The target is molybdopterin adenylyltransferase from Actinomycetota.

Target sequence: MGPLPALVITVSDRSFSGEREDRGGPIAVGLLRDAGWHCPDAEIVADGIDSVADALRRASARGIRLVVTTGGTGVGPRDLTPEGTRRVITREIPGIAEELRRSGLADTPLSVLSRGLAGIVDPAGMLVVNLPGSTRAVASGVPVVLSVAGHILDQVEGGDHS

Starting minibinder sequence: PPNLTPAEQEVFEAALRQELYASFFRGSGPYQEYIEAYERYLAEEDLTSHDDIDQAMDDTADEYIAAVRAAQ

Modelled complex:
């Protein structure tokens, strides 16, 4: 079998409109590829509950096993990535989000403001993890995800990989 | 401080970054040139989202840390 498919989704009104360059998406893609995942260039979507939920549903339908989102996890009025993600996940894994906030304190005291979450989309068995939008948060957060993603996906498939 | 090991340098730069972030939040303190650069960047780019503000803090802090490193 080839490498597992992953997808990076950048959630940002300004990147979607072309007003701002997506700097975090390419970093996340590079880290996933370096770790052996099959990961295309990042998708960019607008902020919003429906925008995020629809992107995650499309990823699930495509057989993607790991989605990393970046952006839309703060407390601003357009920061709705967690709410969109909640519409799609069936089982939350709060420990991932807790570790991302804890480890992110090395980067910024603002790490405590992240409302990002992580969970599984059943029955597809797709892992979704929300990251903040800054390049430092992406660079530090993707390794946290990678440290557990393989084990989680093994467990989702019944946990009998010897 | 000159002659830091890589590990000591990482700790030193992390502490500088935390001090700069505190100054950005207060809008005052040491490093006034960088506080003004950060505030100008926010205004000129009309940055209001939390992700964009965090990125602007990171970019401005990176400039300062690079300047300090070059002076070591």
């Amino acid at each position: 079998m080839g490498p597992l498919p992953a997808l990076v989704i950048t959630v940002s009104d300004r990147s979607f409109s072309g007003e701002r360059e997506d700097r975090g998406g390419p970093i996340a893609v590079g880290l996933l590829r370096d770790a052996g995942w099959h990961c295309p260039d990042a998708e960019i979507v607008a902020d919003g509950i429906d925008s995020v939920a629809d992107a995650l549903r499309r990823a699930s339908a495509r057989g993607i096993r790991l989605v990393v989102t970046t952006g839309g996890t703060g407390v601003g009025p357009r920061d709705l990535t967690p709410e969109g993600t909640r519409r799609v996940i069936t089982r939350e894994i709060p420990g991932i989000a807790e570790e991302l906030r804890r480890s992110g304190l090395a980067d910024t005291p603002l790490s405590v403001l992240s409302r990002g979450l992580a969970g599984i989309v059943d029955p597809a068995g797709m892992l979704v993890v929300n990251l903040p939008g800054s390049t430092r948060a992406v660079a530090s957060g993707v390794p946290v995800v990678l440290s557990v993603a393989g084990h989680i996906l093994d467990q989702v498939e019944g946990g009998d990989h010897s | 401080p000159p002659n830091l090991t890589p590990a000591e340098q990482e700790v030193f730069e992390a502490a500088l970054r935390q001090e700069l972030y505190a100054s950005f939040f207060r809008g005052s303190g040491p490093y006034q040139e960088y506080i003004e650069a950060y505030e100008r960047y926010l205004a000129e780019e009309d940055l209001t989202s939390h992700d964009d503000i965090d990125q602007a803090m990171d970019d401005t802090a990176d400039e300062y840390i690079a300047a300090v490193r070059a002076a070591q």

All structures and binding outcomes described here were computed, not measured.

## Variant 1: H50Q

Binder H50, in helix 3, lightly touched target G74, V75 and D79. The predicted affinity of the H50Q variant was higher than that of the starting design, making it the incumbent, the best design so far. The glutamine brushed target G74, L110 and L113. A flexible amide may fit here better than a ring, although such faint contacts do not establish the reason.

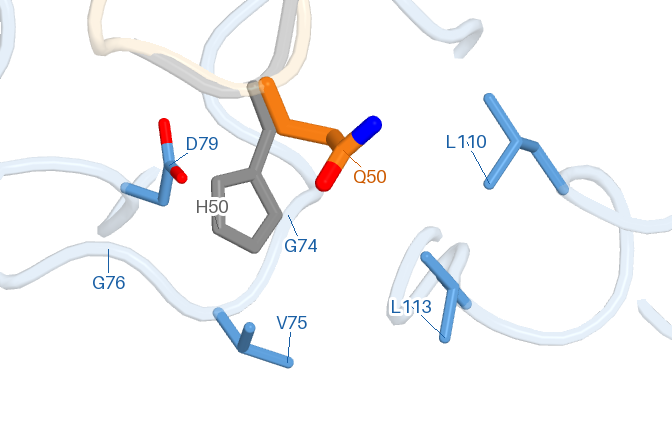
H50Q near target G74, V75, D79, L110 and L113, with the old side chain gray, the new one orange and target residues blue. These views use one predicted model apiece and draw its polar contacts as dashes; a bond that most other predictions lack is treated as absent in the text.

## Variant 2: L47F

Binder L47, in the loop before helix 3, grazed target R14 and R20. Variant L47F was predicted to be a poorer binder than the incumbent and was set aside. The phenylalanine found no lasting contact, and a new salt bridge between binder E45 and target R14 did not compensate. The rigid ring probably fitted beside the arginines less well than leucine.

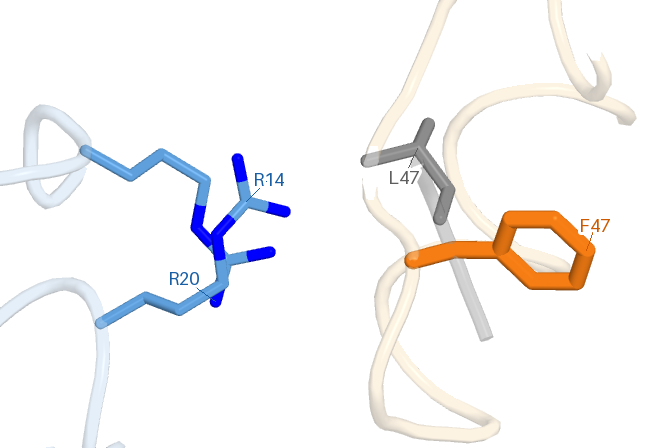
L47F beside target R14 and R20.

## Variant 3: Q50M/M57I

In binder helix 3, Q50 brushed target G74, L110 and L113, while M57 had no consistent partner. With Q50M/M57I swapped in, predicted binding ended up far weaker, and the incumbent stayed. The complex could not be modelled with confidence. Losing the amide or placing a β-branched residue in the helix might have been responsible, but the edits were not tested separately.

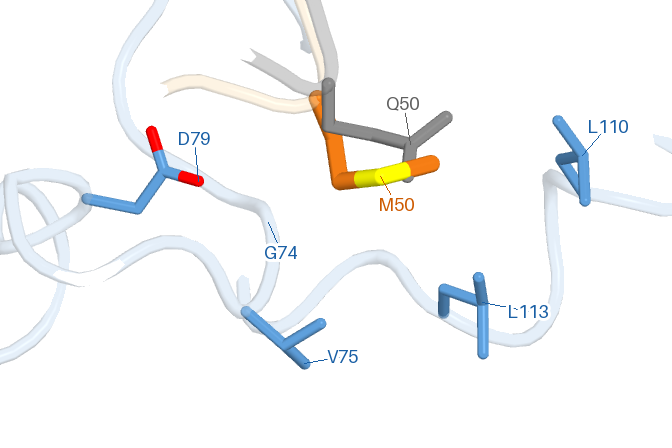
Q50M among target G74, V75, D79, L110 and L113.

## Variant 4: D58E

Binder D58, in helix 3, rested against target R136. The computed effect of D58E on binding was favorable, and the edit joined H50Q in the incumbent. The glutamate kept that contact and added hydrogen bonds to target S134 and the R136 backbone. Its extra methylene probably brought the carboxylate within reach of these donors.

Elsewhere, binder L47 settled against target R20, and binder Q50 met target G74 and hydrogen-bonded to the V75 backbone. Binder Q18 lost a hydrogen bond to the target A106 backbone, and binder Y21 lost its packing against target D107.

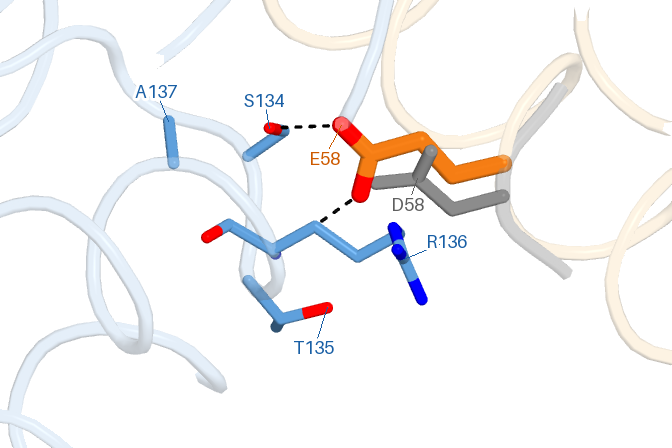
D58E with target S134, T135, R136 and A137.

## Variant 5: L47Q/D51H

Binder loop residue L47 lay against target R20. Binder D51, in helix 3, nestled against target G71 and G133 and hydrogen-bonded to the G72 and G133 backbones. What followed from L47Q/D51H was a severe impairment of predicted binding, so neither edit was kept. No reliable bound structure emerged. Histidine may have been unable to replace the carboxylate among the glycines, though the loop edit could also have contributed.

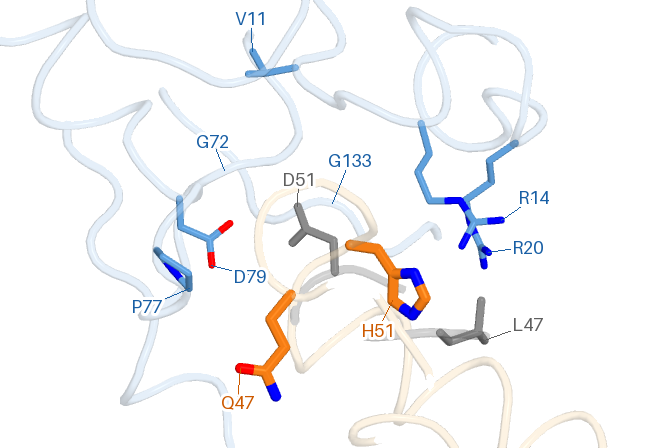
L47Q/D51H near target R14, R20, G72, D79 and G133.

## Variant 6: Q55W

Binder Q55, in helix 3, contacted target R23, S134 and T135, hydrogen-bonding to both the side chain and backbone of T135. Compared with the incumbent, the Q55W variant had a much lower predicted affinity and was dropped. Its placement on the target was uncertain. An amide can both donate and accept hydrogen bonds, a role that the bulky indole presumably could not fill.

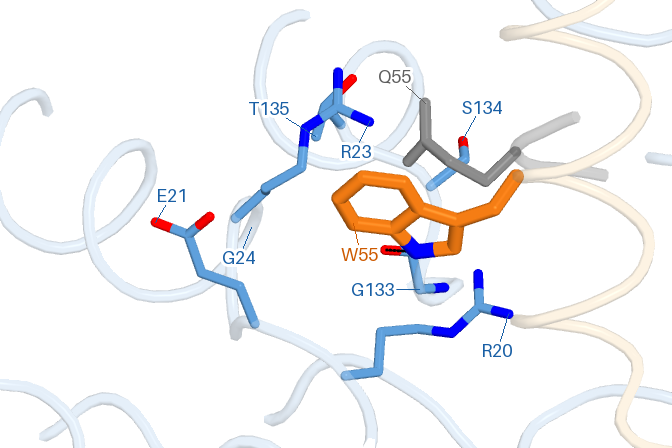
Q55W near target R20, R23, S134 and T135.

## Variant 7: Y41E/D51M

Binder Y41, in helix 2, skimmed target R20 and R23, while binder D51 held the target G72 and G133 backbones. Variant Y41E/D51M behaved in the predictions as a badly compromised binder and was rejected. The glutamate made no stable contact, and the methionine lay against target S12, R20 and G133 without the aspartate's hydrogen bonds. Binder E45 and D46 also lost their backbone hydrogen bonds to target R14, and binder L47 left target R20. Nonpolar packing seemed a poor substitute for polar anchoring, although the share due to Y41E was unknown.

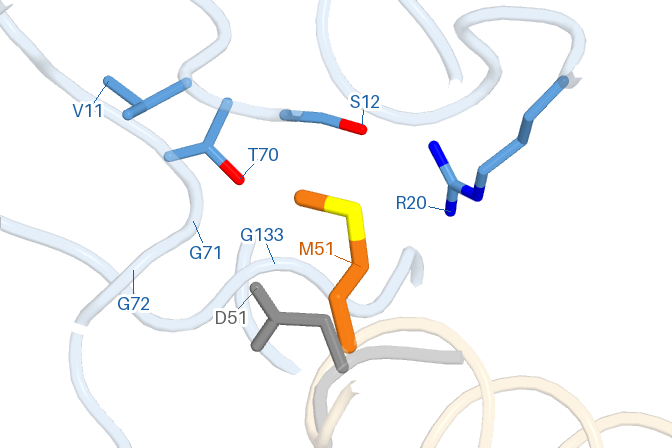
D51M among target S12, R20, G71, G72 and G133.

## Variant 8: R26K

Binder R26, in helix 1, had no persistent contact with the target. With R26K in place, the design was predicted to bind about as well as the incumbent, which was retained. The lysine also lacked a partner, so exchanging one positive side chain for another probably left the interface undisturbed.

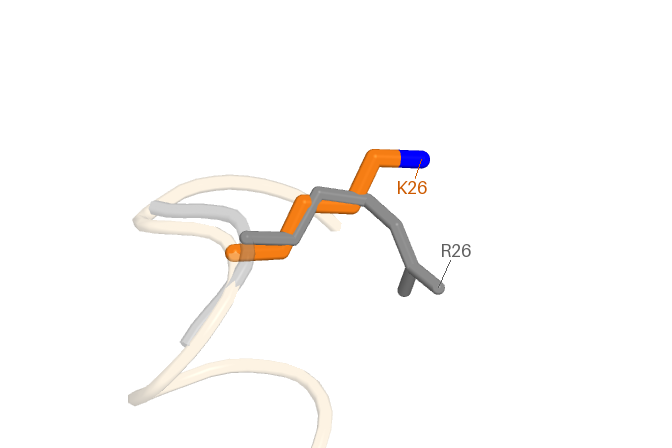
R26K, with no target residue near enough to be drawn.

## Variant 9: L47M/D54E

Binder L47 leaned on target R20, and binder D54, in helix 3, just reached target L110 and S134. L47M/D54E was evaluated for its effect on binding, and the prediction was unfavorable, so the incumbent stood. The glutamate packed against target L110, but the methionine only grazed target R14. Binder Q18 regained its hydrogen bond to target A106, whereas binder E45 and D46 lost theirs to target R14, and binder D52 lost its packing against target R20. A loosened hold on these arginines may explain the result, though either edit could have caused it.

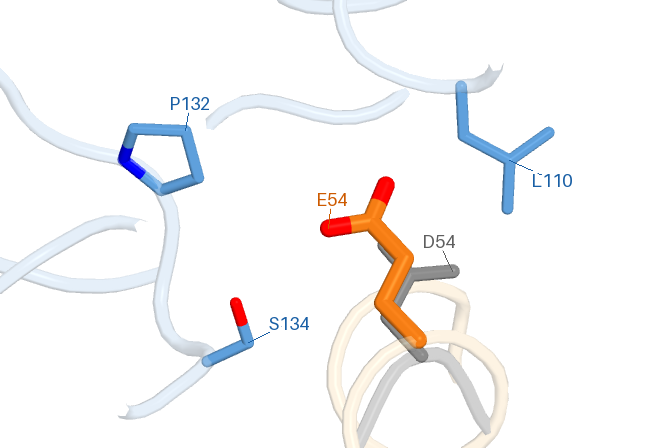
D54E beside target L110, P132 and S134.

## Variant 10: D62L

Binder D62, in helix 3, formed a salt bridge with target R136. Changing the binder by D62L impaired predicted binding, and the aspartate was kept. The leucine made no sustained contact, so the likely cost was a charge pair removed with nothing gained in return.

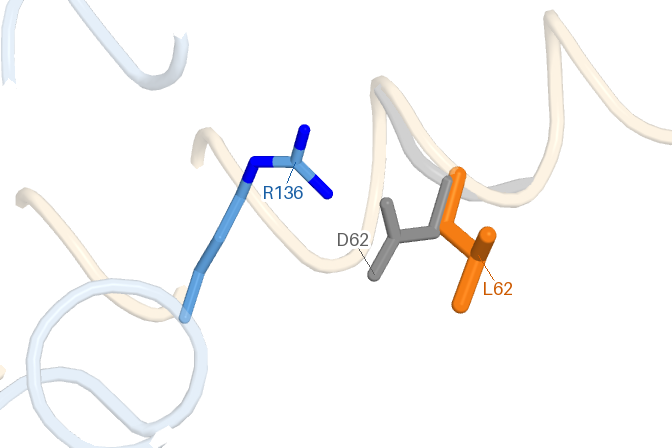
D62L opposite target R136.

## Variant 11: F25L/D54A

Binder F25, in helix 1, sat against target P109 and L110, while binder D54 lightly touched target L110 and S134. The predicted affinity of F25L/D54A exceeded that of the incumbent, and both edits were carried forward. The leucine packed against target L110 alone, and the alanine kept the aspartate's faint contacts. Binder Q18 recovered its hydrogen bond to the target A106 backbone, although binder E58 came near the like charge of target D107. Smaller side chains may have let the helices seat better, and alanine favors helix formation, but neither edit could be credited individually.

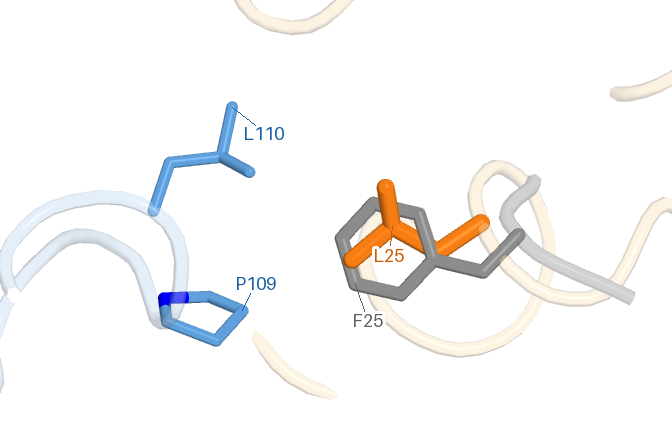
F25L beside target P109 and L110.

## Variant 12: Q18R/Y41R

Binder Q18, in helix 1, hydrogen-bonded to the backbones of target L105, A106 and D107, and binder Y41, in helix 2, brushed target R20. Variant Q18R/Y41R was modelled as a weaker binder and was not adopted. Neither arginine engaged the target steadily. Binder L25 shifted from target L110 to P109, binder Y21 gained contact with target D107, and binder E45 lost its bond to target R14. The missing glutamine hydrogen bonds were a plausible cause, though Y41R may have mattered too.

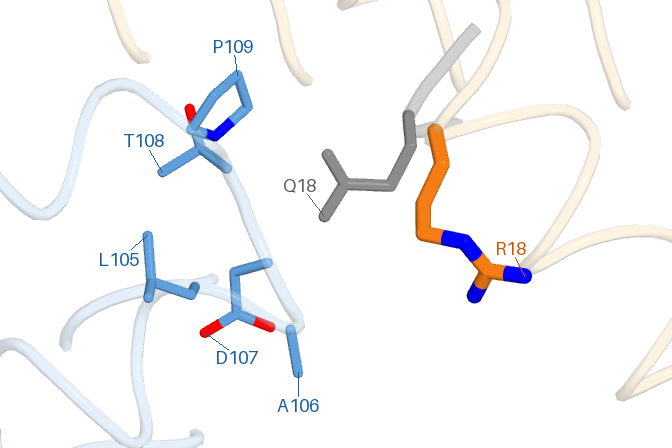
Q18R alongside target L105 through P109.

## Variant 13: E45P

Binder E45, in helix 2, hydrogen-bonded through its backbone to target R14. Swapping in E45P gave weaker predicted binding, leaving the incumbent in place. The proline held no regular contact, and binder Q55 lost its packing against target R23. Proline restricts the main chain and lacks an amide hydrogen, so it may have distorted the geometry that presented this backbone to the target.

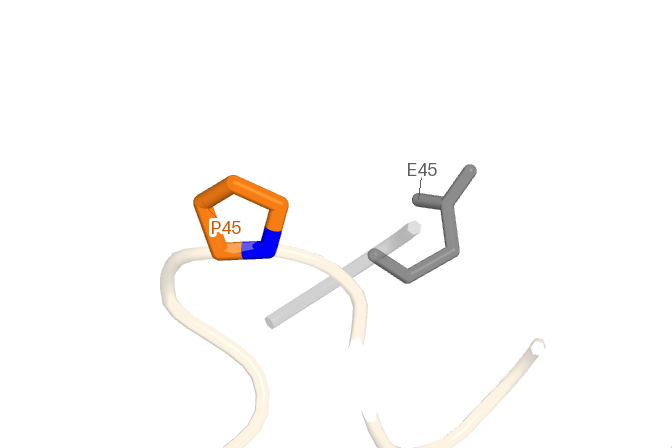
E45P, with the old binder laid onto the new pose and no target residue close enough to be drawn.

## Variant 14: L25W

Binder L25, in helix 1, rested on target L110. When L25W was assessed, the prediction for binding was strongly unfavorable, and the leucine stayed. The tryptophan reached both P109 and L110 of the target, binder M57 met target P109, and binder D62 paired with target R136. However, binder E45 lost its bond to target R14, and binder Q55 its packing against target R23. The large ring may have tilted the binder away from those arginines.

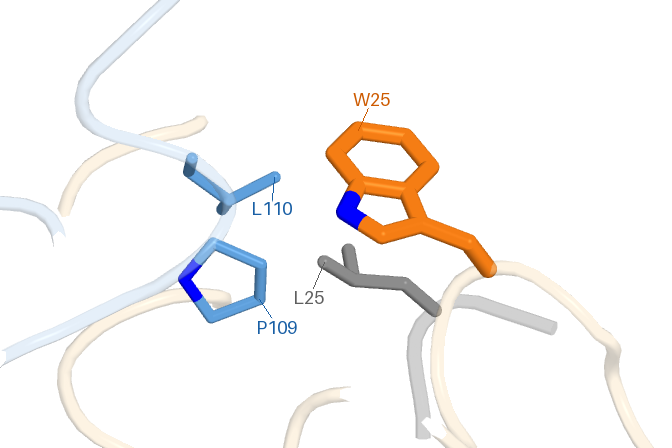
L25W near target P109 and L110, with the old binder laid onto the new pose.

## Variant 15: D51A

Binder D51 hydrogen-bonded to the target G72 and G133 backbones while lying close to the negative charge of target D79. The edit D51A brought a large loss of predicted binding and was discarded. The alanine retained only packing against target G133. This single edit suggested that the carboxylate's hydrogen bonds and snug fit were worth much more than relief from the nearby like charge.

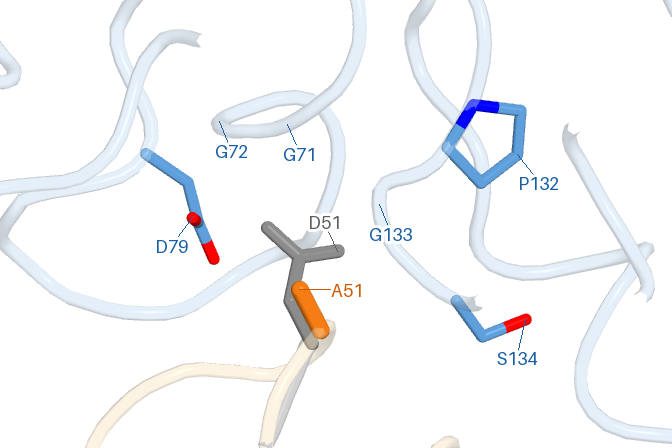
D51A among target G71, G72, D79 and G133.

## Variant 16: Q50W

Binder Q50, in helix 3, now packed against target G74 and L113. The computed affinity of the Q50W variant fell far below that of the incumbent, which remained. The tryptophan kept both partners and added target L110 and P132, so the contacts did not explain the loss. As with the starting histidine, a rigid ring may have suited this site less well than glutamine.

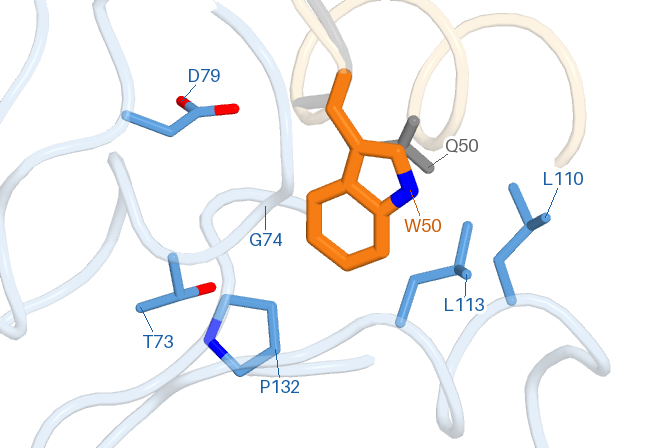
Q50W among target G74, L110, L113 and P132.

## Variant 17: R17E/A54K

Binder R17, in helix 1, lay against target R136 despite their shared positive charge, and binder A54, in helix 3, skimmed target L110 and S134. Variant R17E/A54K was predicted to be a far poorer binder and was set aside. It had no dependable bound arrangement to inspect. The lysine may have crowded the interface, or the arginine's packing may have mattered more than its charge.

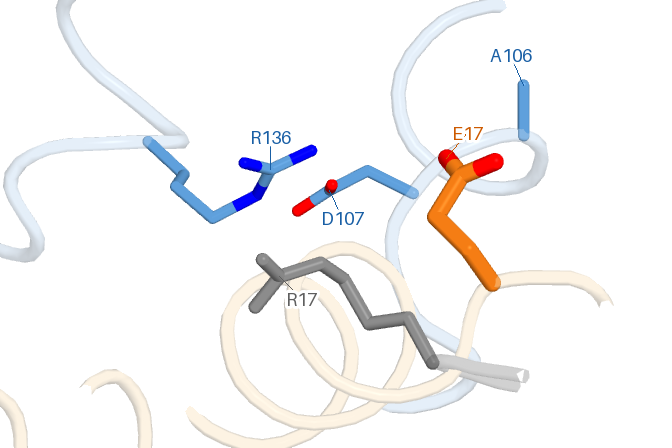
R17E near target A106, D107 and R136, with the variant laid onto the earlier design's pose.

## Variant 18: D51T/Q55M

In binder helix 3, D51 hydrogen-bonded to target G72 and G133, and Q55 to target T135. With D51T/Q55M introduced, expected binding ended up much weaker, and the incumbent was kept. The variant could not be placed reliably on the target. Threonine lacks the carboxylate and methionine the amide, so both anchors were probably weakened, in unknown proportion.

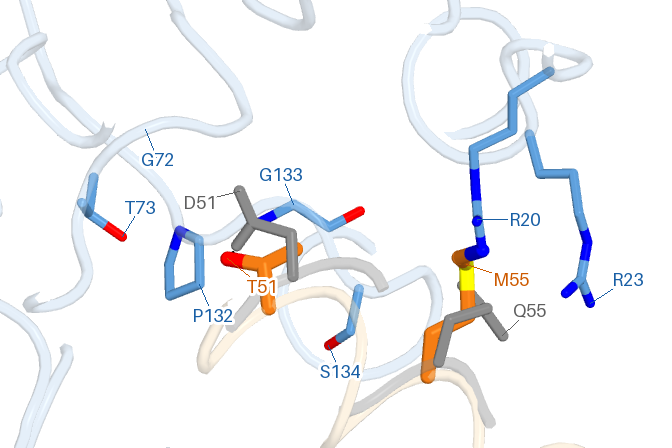
D51T/Q55M near target R20, R23, G72, G133 and S134.

## The resulting design

The best design overall was variant 11, which carried F25L/H50Q/D54A/D58E. It was predicted to bind far better than the starting design, and its interface was modelled with confidence.

Final sequence: PPNLTPAEQEVFEAALRQELYASFLRGSGPYQEYIEAYERYLAEEDLTSQDDIAQAMEDTADEYIAAVRAAQ

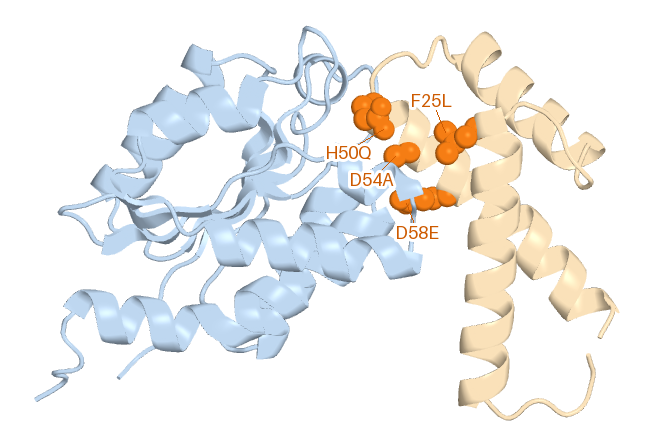
The final complex, with the target pale blue, the binder pale orange and the side chains that differ from the start as orange spheres.

The predictions favor a binder whose helix 3 offers well-placed polar groups to the target's backbone. They call for aspartate at binder position 51 to bond to target G72 and G133, glutamine at 55 for target T135, and glutamate at 58 to reach target S134, T135 and the R136 backbone. Every variant that replaced binder D51 or Q55 fared far worse. Around these anchors, acidic side chains suit the target's arginines: binder D52 paired with target R14 and R20, and binder D59 with target R23, though neither was varied. Aspartate is also preferred to leucine at binder position 62.

Along target L105 to L113, the favored binder has Q18 for backbone hydrogen bonds and Y21, L25, Q50 and M57 for packing, with a small alanine at 54, whose benefit was seen only together with F25L. Near target R14, it keeps the backbone hydrogen bonds of binder E45 and D46, and leucine at 47. The predictions argue against tryptophan at binder positions 25, 50 and 55, proline at 45, and giving up a hydrogen-bonding side chain merely to add nonpolar contact or escape a neighboring like charge.